Researcher: Which surface of the target, a DUF600 domain-containing protein from Gammaproteobacteria, does this 83-residue minibinder cover?

Target: MILHLQENIIHEVAGILPDRWDKVTINLEIDLVDDEIVISPKNKYFIKDKPYELRLGIDITNSFKELRREMQKNDTQHSAWTICDLEILSDGTFNYQFSYGEAPRLASLREC

Starting binder: VDLDEAVKKLNEKRKKRGLKVASPSIATVLKGIISLMLKLKTVDEVVDFFLNHYMAEPSENQTEEELREEAEMILEAINEVKQ

Computed backbone of the complex, before any changes:
């Protein structure tokens, strides 16, 4: 289930990219603050090392939330990650990294 | 701009639509988010800000319609406190 969700996100992201691209980096912060989800995306695609802003849209964002929910259900401590770093290369390889704990962009909003 | 008043008005608008009012922790987050969008003038601009910078949502499976509703409420709240 989790691997299928991860691969589906890759497919969805590839579907919104231009015809030519070398790399995608997705840095997504998600946290549950009391009873609301707070999100901060920071995503790029690259052509010859030049970055461009990548806008995921609501559907892909919801796919990340679904992945987060499923990973939490399968976590022995029922912990949910707060940071996802996803790298996708044009040859189809990808790497997910998940971090737990304080998400820095979201944390900066609470210090106002 | 009075960010405390903006969140208060947003909570009033959320309540009228049967949505949860922001907790104190969420109110602090919302003030931070609103402070970054004060120059935005349209619902589309607020939606774009949510999708590319910062978003707080009262429901876990937000639809596009719900996202636009929240954007409308925030923009209305901002405009009302500017008057």
């Amino acid at each position: 289930m989790i691997l299928h969700l991860q691969e589906n996100i890759i497919h969805e992201v590839a579907g919104i990219l231009p015809d030519r691209w070398d790399k995608v980096t997705i840095n997504l912060e998600i946290d549950l603050v009391d009873d609301e989800i707070v999100i901060s995306p920071k995503n790029k695609y690259f052509i010859k090392d030049k970055p461009y802003e990548l806008r995921l849209g609501i559907d892909i964002t919801n796919s990340f939330k679904e992945l987060r929910r499923e990973m939490q259900k399968n976590d022995t401590q029922h912990s949910a990650w707060t940071i996802c770093d996803l790298e996708i290369l044009s040859d189809g390889t990808f790497n997910y990294q998940f971090s737990y704990g304080e998400a820095p962009r979201l944390a900066s909003l609470r210090e106002c | 701009v009075d960010l405390d008043e903006a969140v208060k008005k947003l909570n009033e608008k959320r309540k009228k639509r049967g949505l949860k009012v922001a907790s104190p922790s969420i109110a602090t987050v919302l003030k931070g988010i609103i402070s970054l969008m004060l120059k935005l003038k349209t619902v589309d601009e607020v939606v774009d800000f949510f999708l590319n910078h910062y978003m707080a949502e009262p429901s876990e499976n937000q639809t596009e319609e719900e996202l636009r509703e929240e954007a409308e409420m925030i923009l209305e709240a901002i405009n009302e406190v500017k008057q």

Modeller: It covers an exposed strand, an acidic loop and neighbouring helices bearing hydrophobic and basic side chains. All structures and outcomes here are computed, not measured.

Researcher: With the starting design as the current lead, what's the predicted binding outcome of E57D/N61S?

Modeller: No meaningful shift. The shorter Asp57 keeps the binder's backbone hydrogen bond to target Ile37 and salt bridge to Lys65, but stops packing against Ile37. Binder positions 60 and 61 lose their bonds to target Arg69, apparently at little cost. The lead is unchanged.

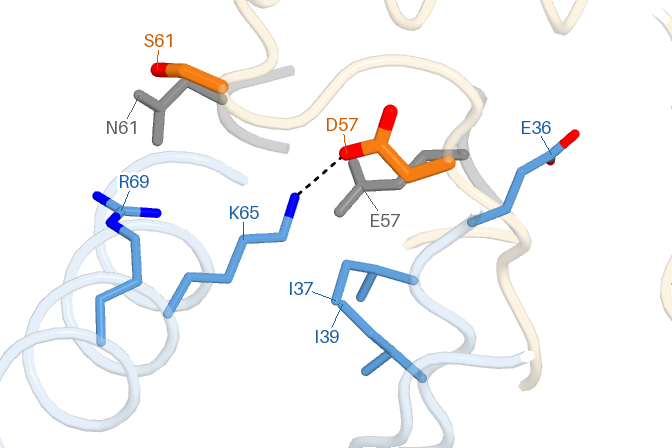
E57D/N61S near target Ile37, Lys65 and Arg69, with old side chains gray, new ones orange and target residues blue. Each close-up shows one of several predicted models, with close polar atoms joined by dashes; some don't hold up in repeat predictions, and the text doesn't count them.

Researcher: If A22I were the only difference from the current lead, would predicted binding remain the same?

Modeller: No, it would decrease. Ala22, in a binder loop, grazes target Glu36, whereas isoleucine finds no lasting contact. Binder Val29 also leaves target Arg110, so the branched side chain may unsettle this region.

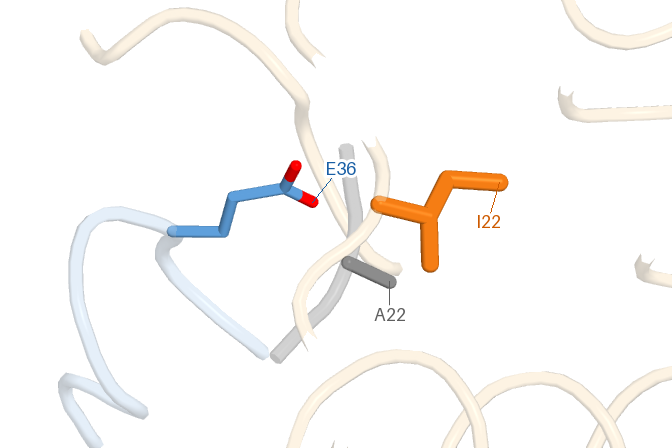
A22I beside target Glu36.

Researcher: Is the S25A mutant predicted to bind more strongly?

Modeller: No, about as well, so it isn't kept. In the binder's second helix, either residue only brushes target Val33 and Asp34. Positions 25 and 29 lose touch with target Arg110, but the hydroxyl seems dispensable.

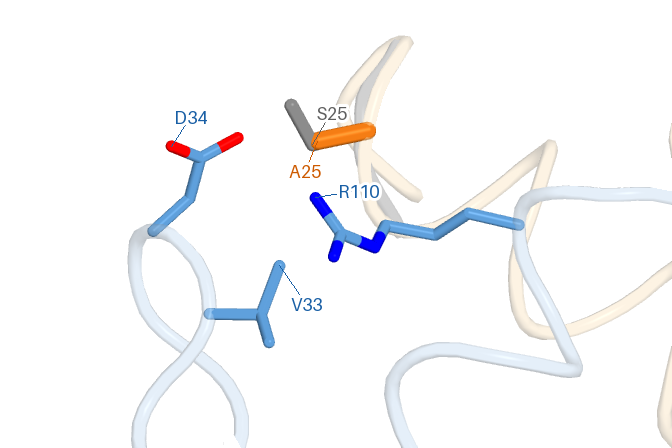
S25A with target Val33, Asp34 and Arg110.

Researcher: Could you help me understand how Y54P/E57Y affects recognition of the target?

Modeller: Predicted recognition suffers badly. Binder Tyr54 lay against target Ser40, Arg105 and Leu109, while binder Glu57 paired with target Ile37 and Lys65. The mutant cannot be placed reliably. Proline may distort the approach to the binder's strand, but either substitution could be responsible.

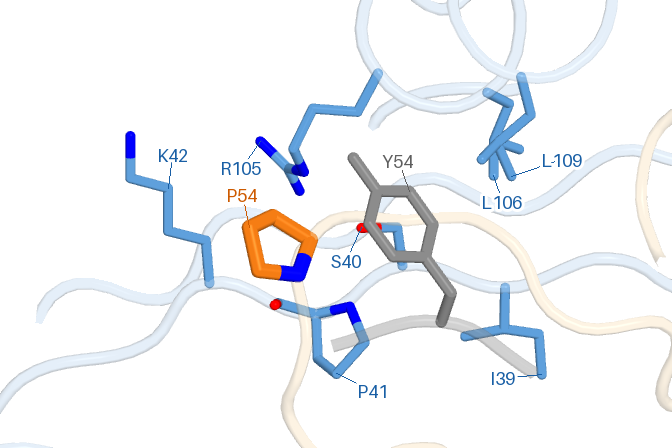
Y54P overlaid on the earlier design's pose, near target Ser40, Arg105 and Leu109.

Researcher: Describe the change in predicted affinity from V29A/L36V.

Modeller: It falls sharply. Both substitutions shrink side chains on the binder's second helix. Ala29 gives up valine's packing against target Val38 and Arg110 and merely skims Leu109, which binder position 36 no longer reaches. The pair probably leaves a hydrophobic patch underfilled.

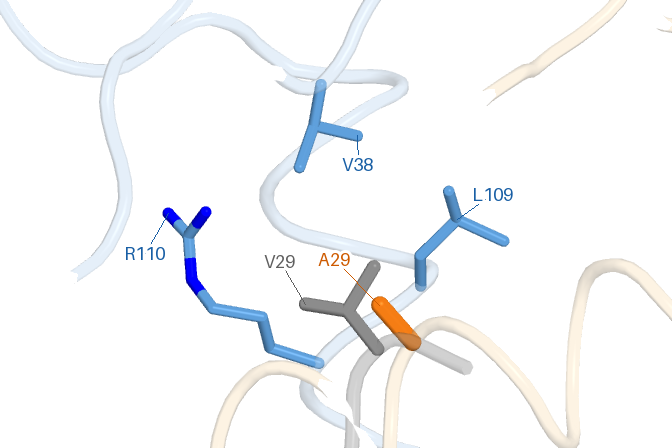
V29A with target Val38, Leu109 and Arg110.

Researcher: Does S23H strengthen the binder's modelled hold?

Modeller: No, it stays roughly where it was, and serine remains. This binder loop position still rests on target Asp34 but loses its hydrogen bond. The backbone of binder Ser25 and Ile26 bonds to that aspartate instead, perhaps compensating.

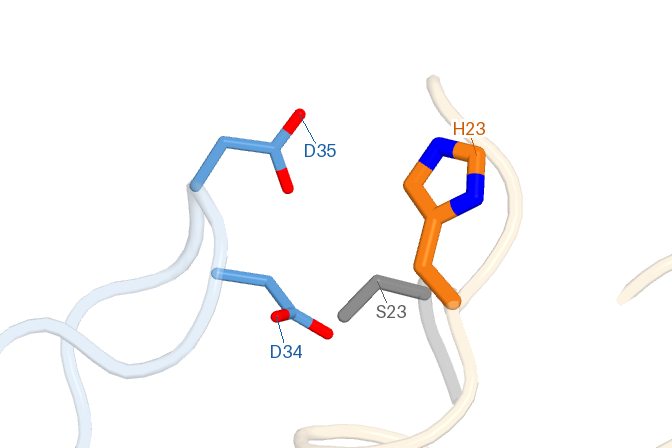
S23H beside target Asp34 and Asp35.

Researcher: What's the predicted outcome of N52I/Y54L?

Modeller: A reduction in binding. Binder Ile52 meets target Arg55 as asparagine did, while binder Leu54 keeps target Ser40 and Leu109 but misses Arg105. The binder's second helix also loses packing. Leucine may lack the ring's reach, though its effect isn't isolated.

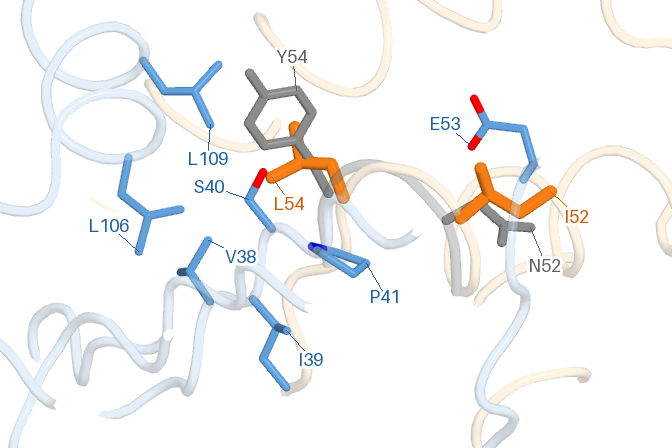
N52I/Y54L near target Ser40, Glu53 and Leu109.

Researcher: If L51F/E57Q were the only difference, would predicted binding stay the same?

Modeller: No, it would increase greatly, making this the current lead. Phe51, on the binder's third helix, keeps leucine's contacts with target Gly57 and Ile58 and adds Arg55, whose flat, charged group can suit an aromatic ring. Binder Gln57 retains the strand pairing and swaps the salt bridge to target Lys65 for a hydrogen bond. Binder Tyr54 now touches target Leu106 and hydrogen-bonds to Ser108 and the Arg105 backbone. Neither substitution can take sole credit.

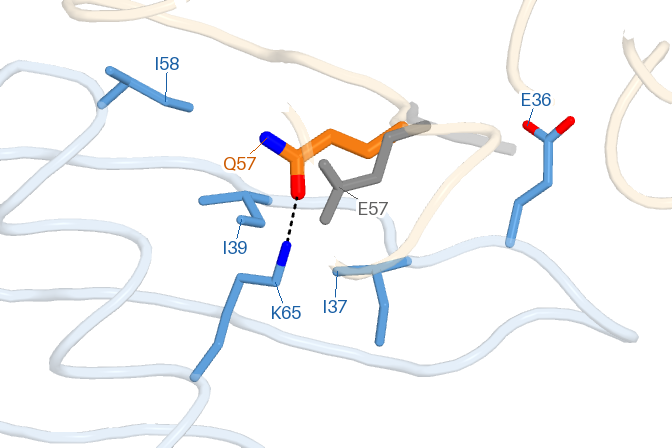
E57Q with target Ile37, Ile39 and Lys65.

Researcher: Is the V29L/F51H mutant a stronger binder in the predictions?

Modeller: No, weaker. Binder Leu29 reaches beyond target Val38 to Val33, Leu109 and Arg110. However, the more polar binder His51 loses target Ile58, and binder Tyr54 loses its bond to target Ser108. Those losses may outweigh the added packing.

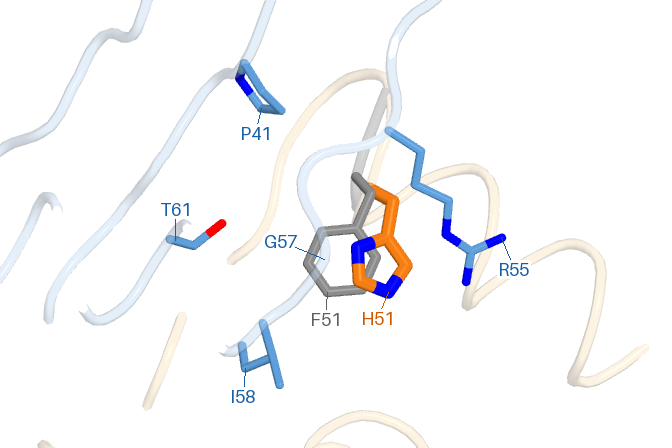
F51H with target Arg55, Gly57 and Ile58.

Researcher: I wonder how L19K/S25E affects recognition.

Modeller: Predicted recognition improves, and both substitutions are carried forward. Binder position 19 has no persistent target contact either way. Binder Glu25 trades the current lead's hydrogen bond to target Asp34 for packing on Val33 and a salt bridge to Arg110, despite Asp34's nearby negative charge. Farther off, the backbone of binder Pro58 and Ser59 gains bonds to target Lys65 and Arg69, so the benefit may be distributed.

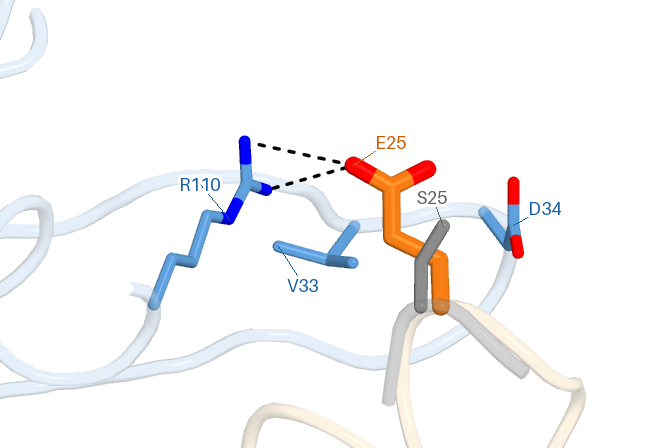
S25E among target Val33, Asp34 and Arg110.

Researcher: Describe what H53L/Q62F does to predicted affinity.

Modeller: It falls steeply. Binder Leu53 touches target Leu109 but loses histidine's backbone hydrogen bond to Ser40. Binder Phe62 keeps its backbone bond to target Asn62 and adds packing on Ile58. Meanwhile, binder Tyr54 and Glu25 lose their links to target Arg105 and Arg110, respectively. The new hydrophobic contacts seem a poor exchange for these polar ones.

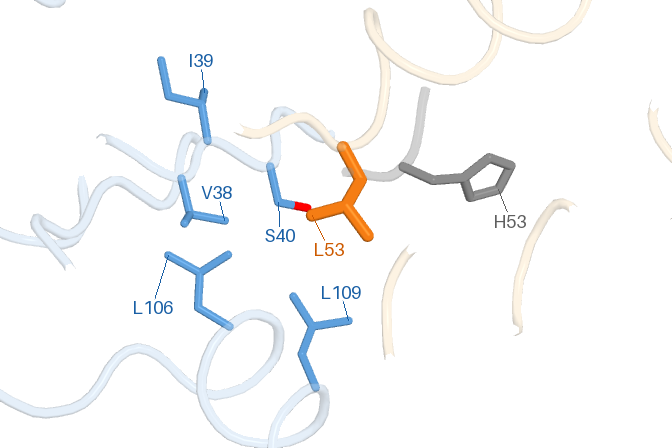
H53L near target Ser40 and Leu109.

Researcher: Does E60D/N61H strengthen the modelled hold?

Modeller: No, it gets weaker. Both binder loop positions keep their partners: target Lys65 for position 60, and target Asn62 and Arg69 for position 61. Binder Gln57 slips off target Ile39, but the contacts otherwise offer little explanation.

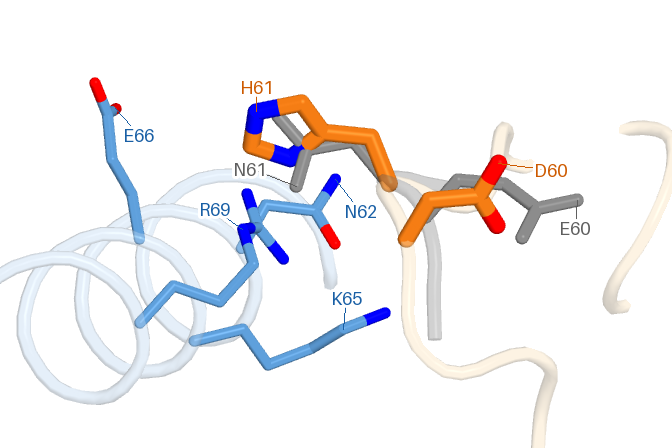
E60D/N61H with target Asn62, Lys65 and Arg69.

Researcher: What's the computed binding outcome of Y54W?

Modeller: A reduction. Tryptophan preserves this binder loop's packing and adds target Val38, yet loses the hydrogen bonds to target Ser108 and the Arg105 backbone. As a lone substitution, it suggests that tyrosine's hydroxyl and fit matter more than a larger ring.

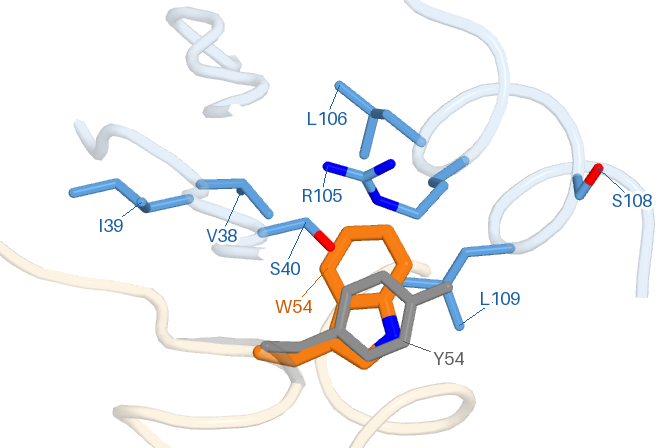
Y54W among target Val38, Arg105, Ser108 and Leu109.

Researcher: With only K20S/F50Y changed, would predicted binding remain the same?

Modeller: Yes, about the same, and neither is kept. Binder Ser20 loses lysine's salt bridge to target Asp35, while either ring at binder position 50 scarcely meets target Pro41. The bridge from binder Glu25 to target Arg110 also goes, suggesting neither charge pair is essential.

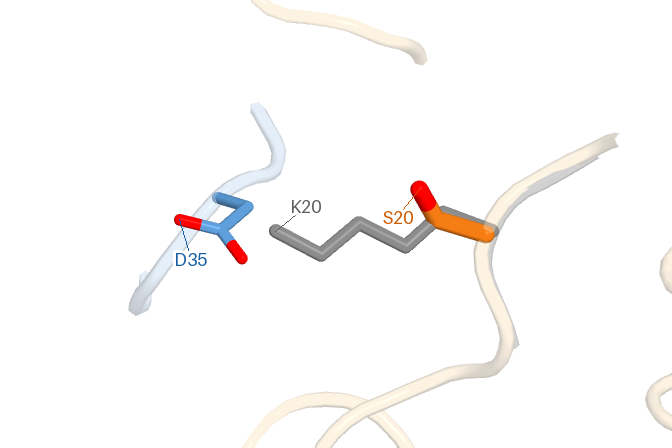
K20S beside target Asp35.

Researcher: Is the E66D mutant expected to bind more strongly?

Modeller: Yes, and it becomes the current lead. Neither acid at this position in the binder's fourth helix steadily contacts the target. Binder Gln62 and Leu67 gain packing against target Ile58, so the shorter side chain may act indirectly, by letting the helix and loop settle differently.

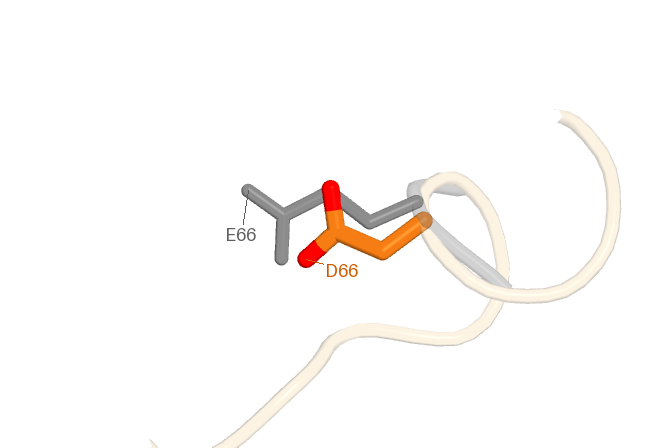
E66D, with no target residue close enough to draw.

Researcher: How does predicted affinity change with A22E/Q62S?

Modeller: It drops a long way. Binder Glu22 puts a negative charge near target Glu36, which alanine only grazed. Binder Ser62 keeps the backbone bond to target Asn62 but loses Ile58, and neighbouring backbone bonds to target Lys65 disappear. Repulsion and lost packing could both contribute.

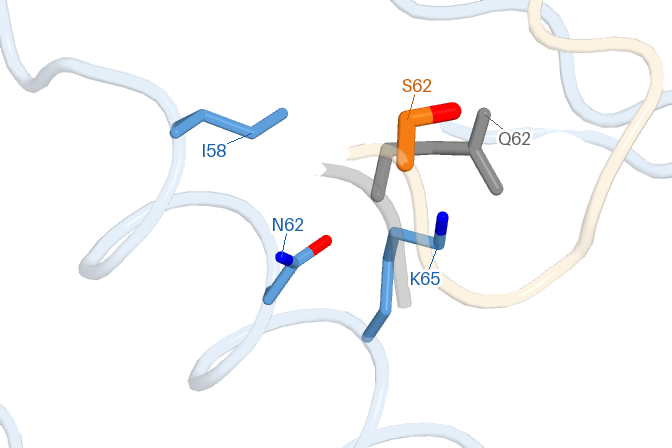
Q62S with target Ile58, Asn62 and Lys65.

Researcher: Which design comes out best overall?

Modeller: The one carrying L19K/S25E/L51F/E57Q/E66D. It has a confidently modelled interface and is predicted to bind far better than the start.

Final binder: VDLDEAVKKLNEKRKKRGKKVASPEIATVLKGIISLMLKLKTVDEVVDFFFNHYMAQPSENQTEEDLREEAEMILEAINEVKQ

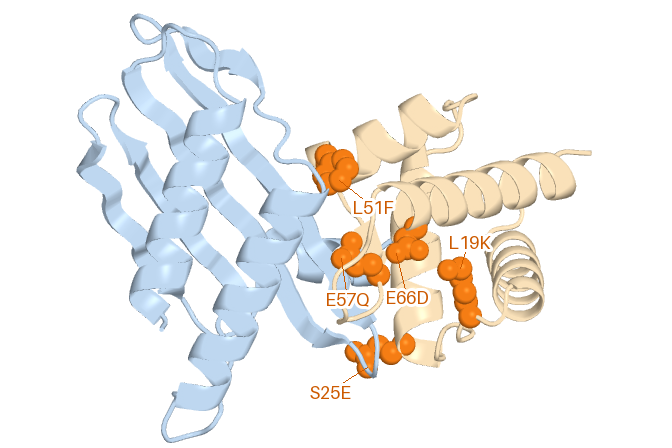
The final complex, with the target pale blue, the binder pale orange and side chains that differ from the start as orange spheres.

Researcher: What does this target want from a binder?

Modeller: The predictions favor a binder strand whose backbone, at Met55 and Gln57, pairs with target Ile39 and Ile37. Beside it, they favor tyrosine at binder position 54, combining packing and hydrogen bonds along the target helix from Arg105 to Leu109. Target Ile58 is covered by binder Phe51, Gln62 and Leu67, apparently helped by binder Asp66, while hydrophobic binder Val29 and Ile33 cover target Val38 and Leu109. Binder positions 20, 23 and 25 look more tolerant.

They disfavor replacing binder Tyr54 or putting a bulky residue at position 22. Paired substitutions also caution against an acid near target Glu36, smaller side chains at binder positions 29 and 62, a polar ring at 51, and hydrophobic contacts gained at the expense of the hydrogen bonds from binder His53 and Tyr54.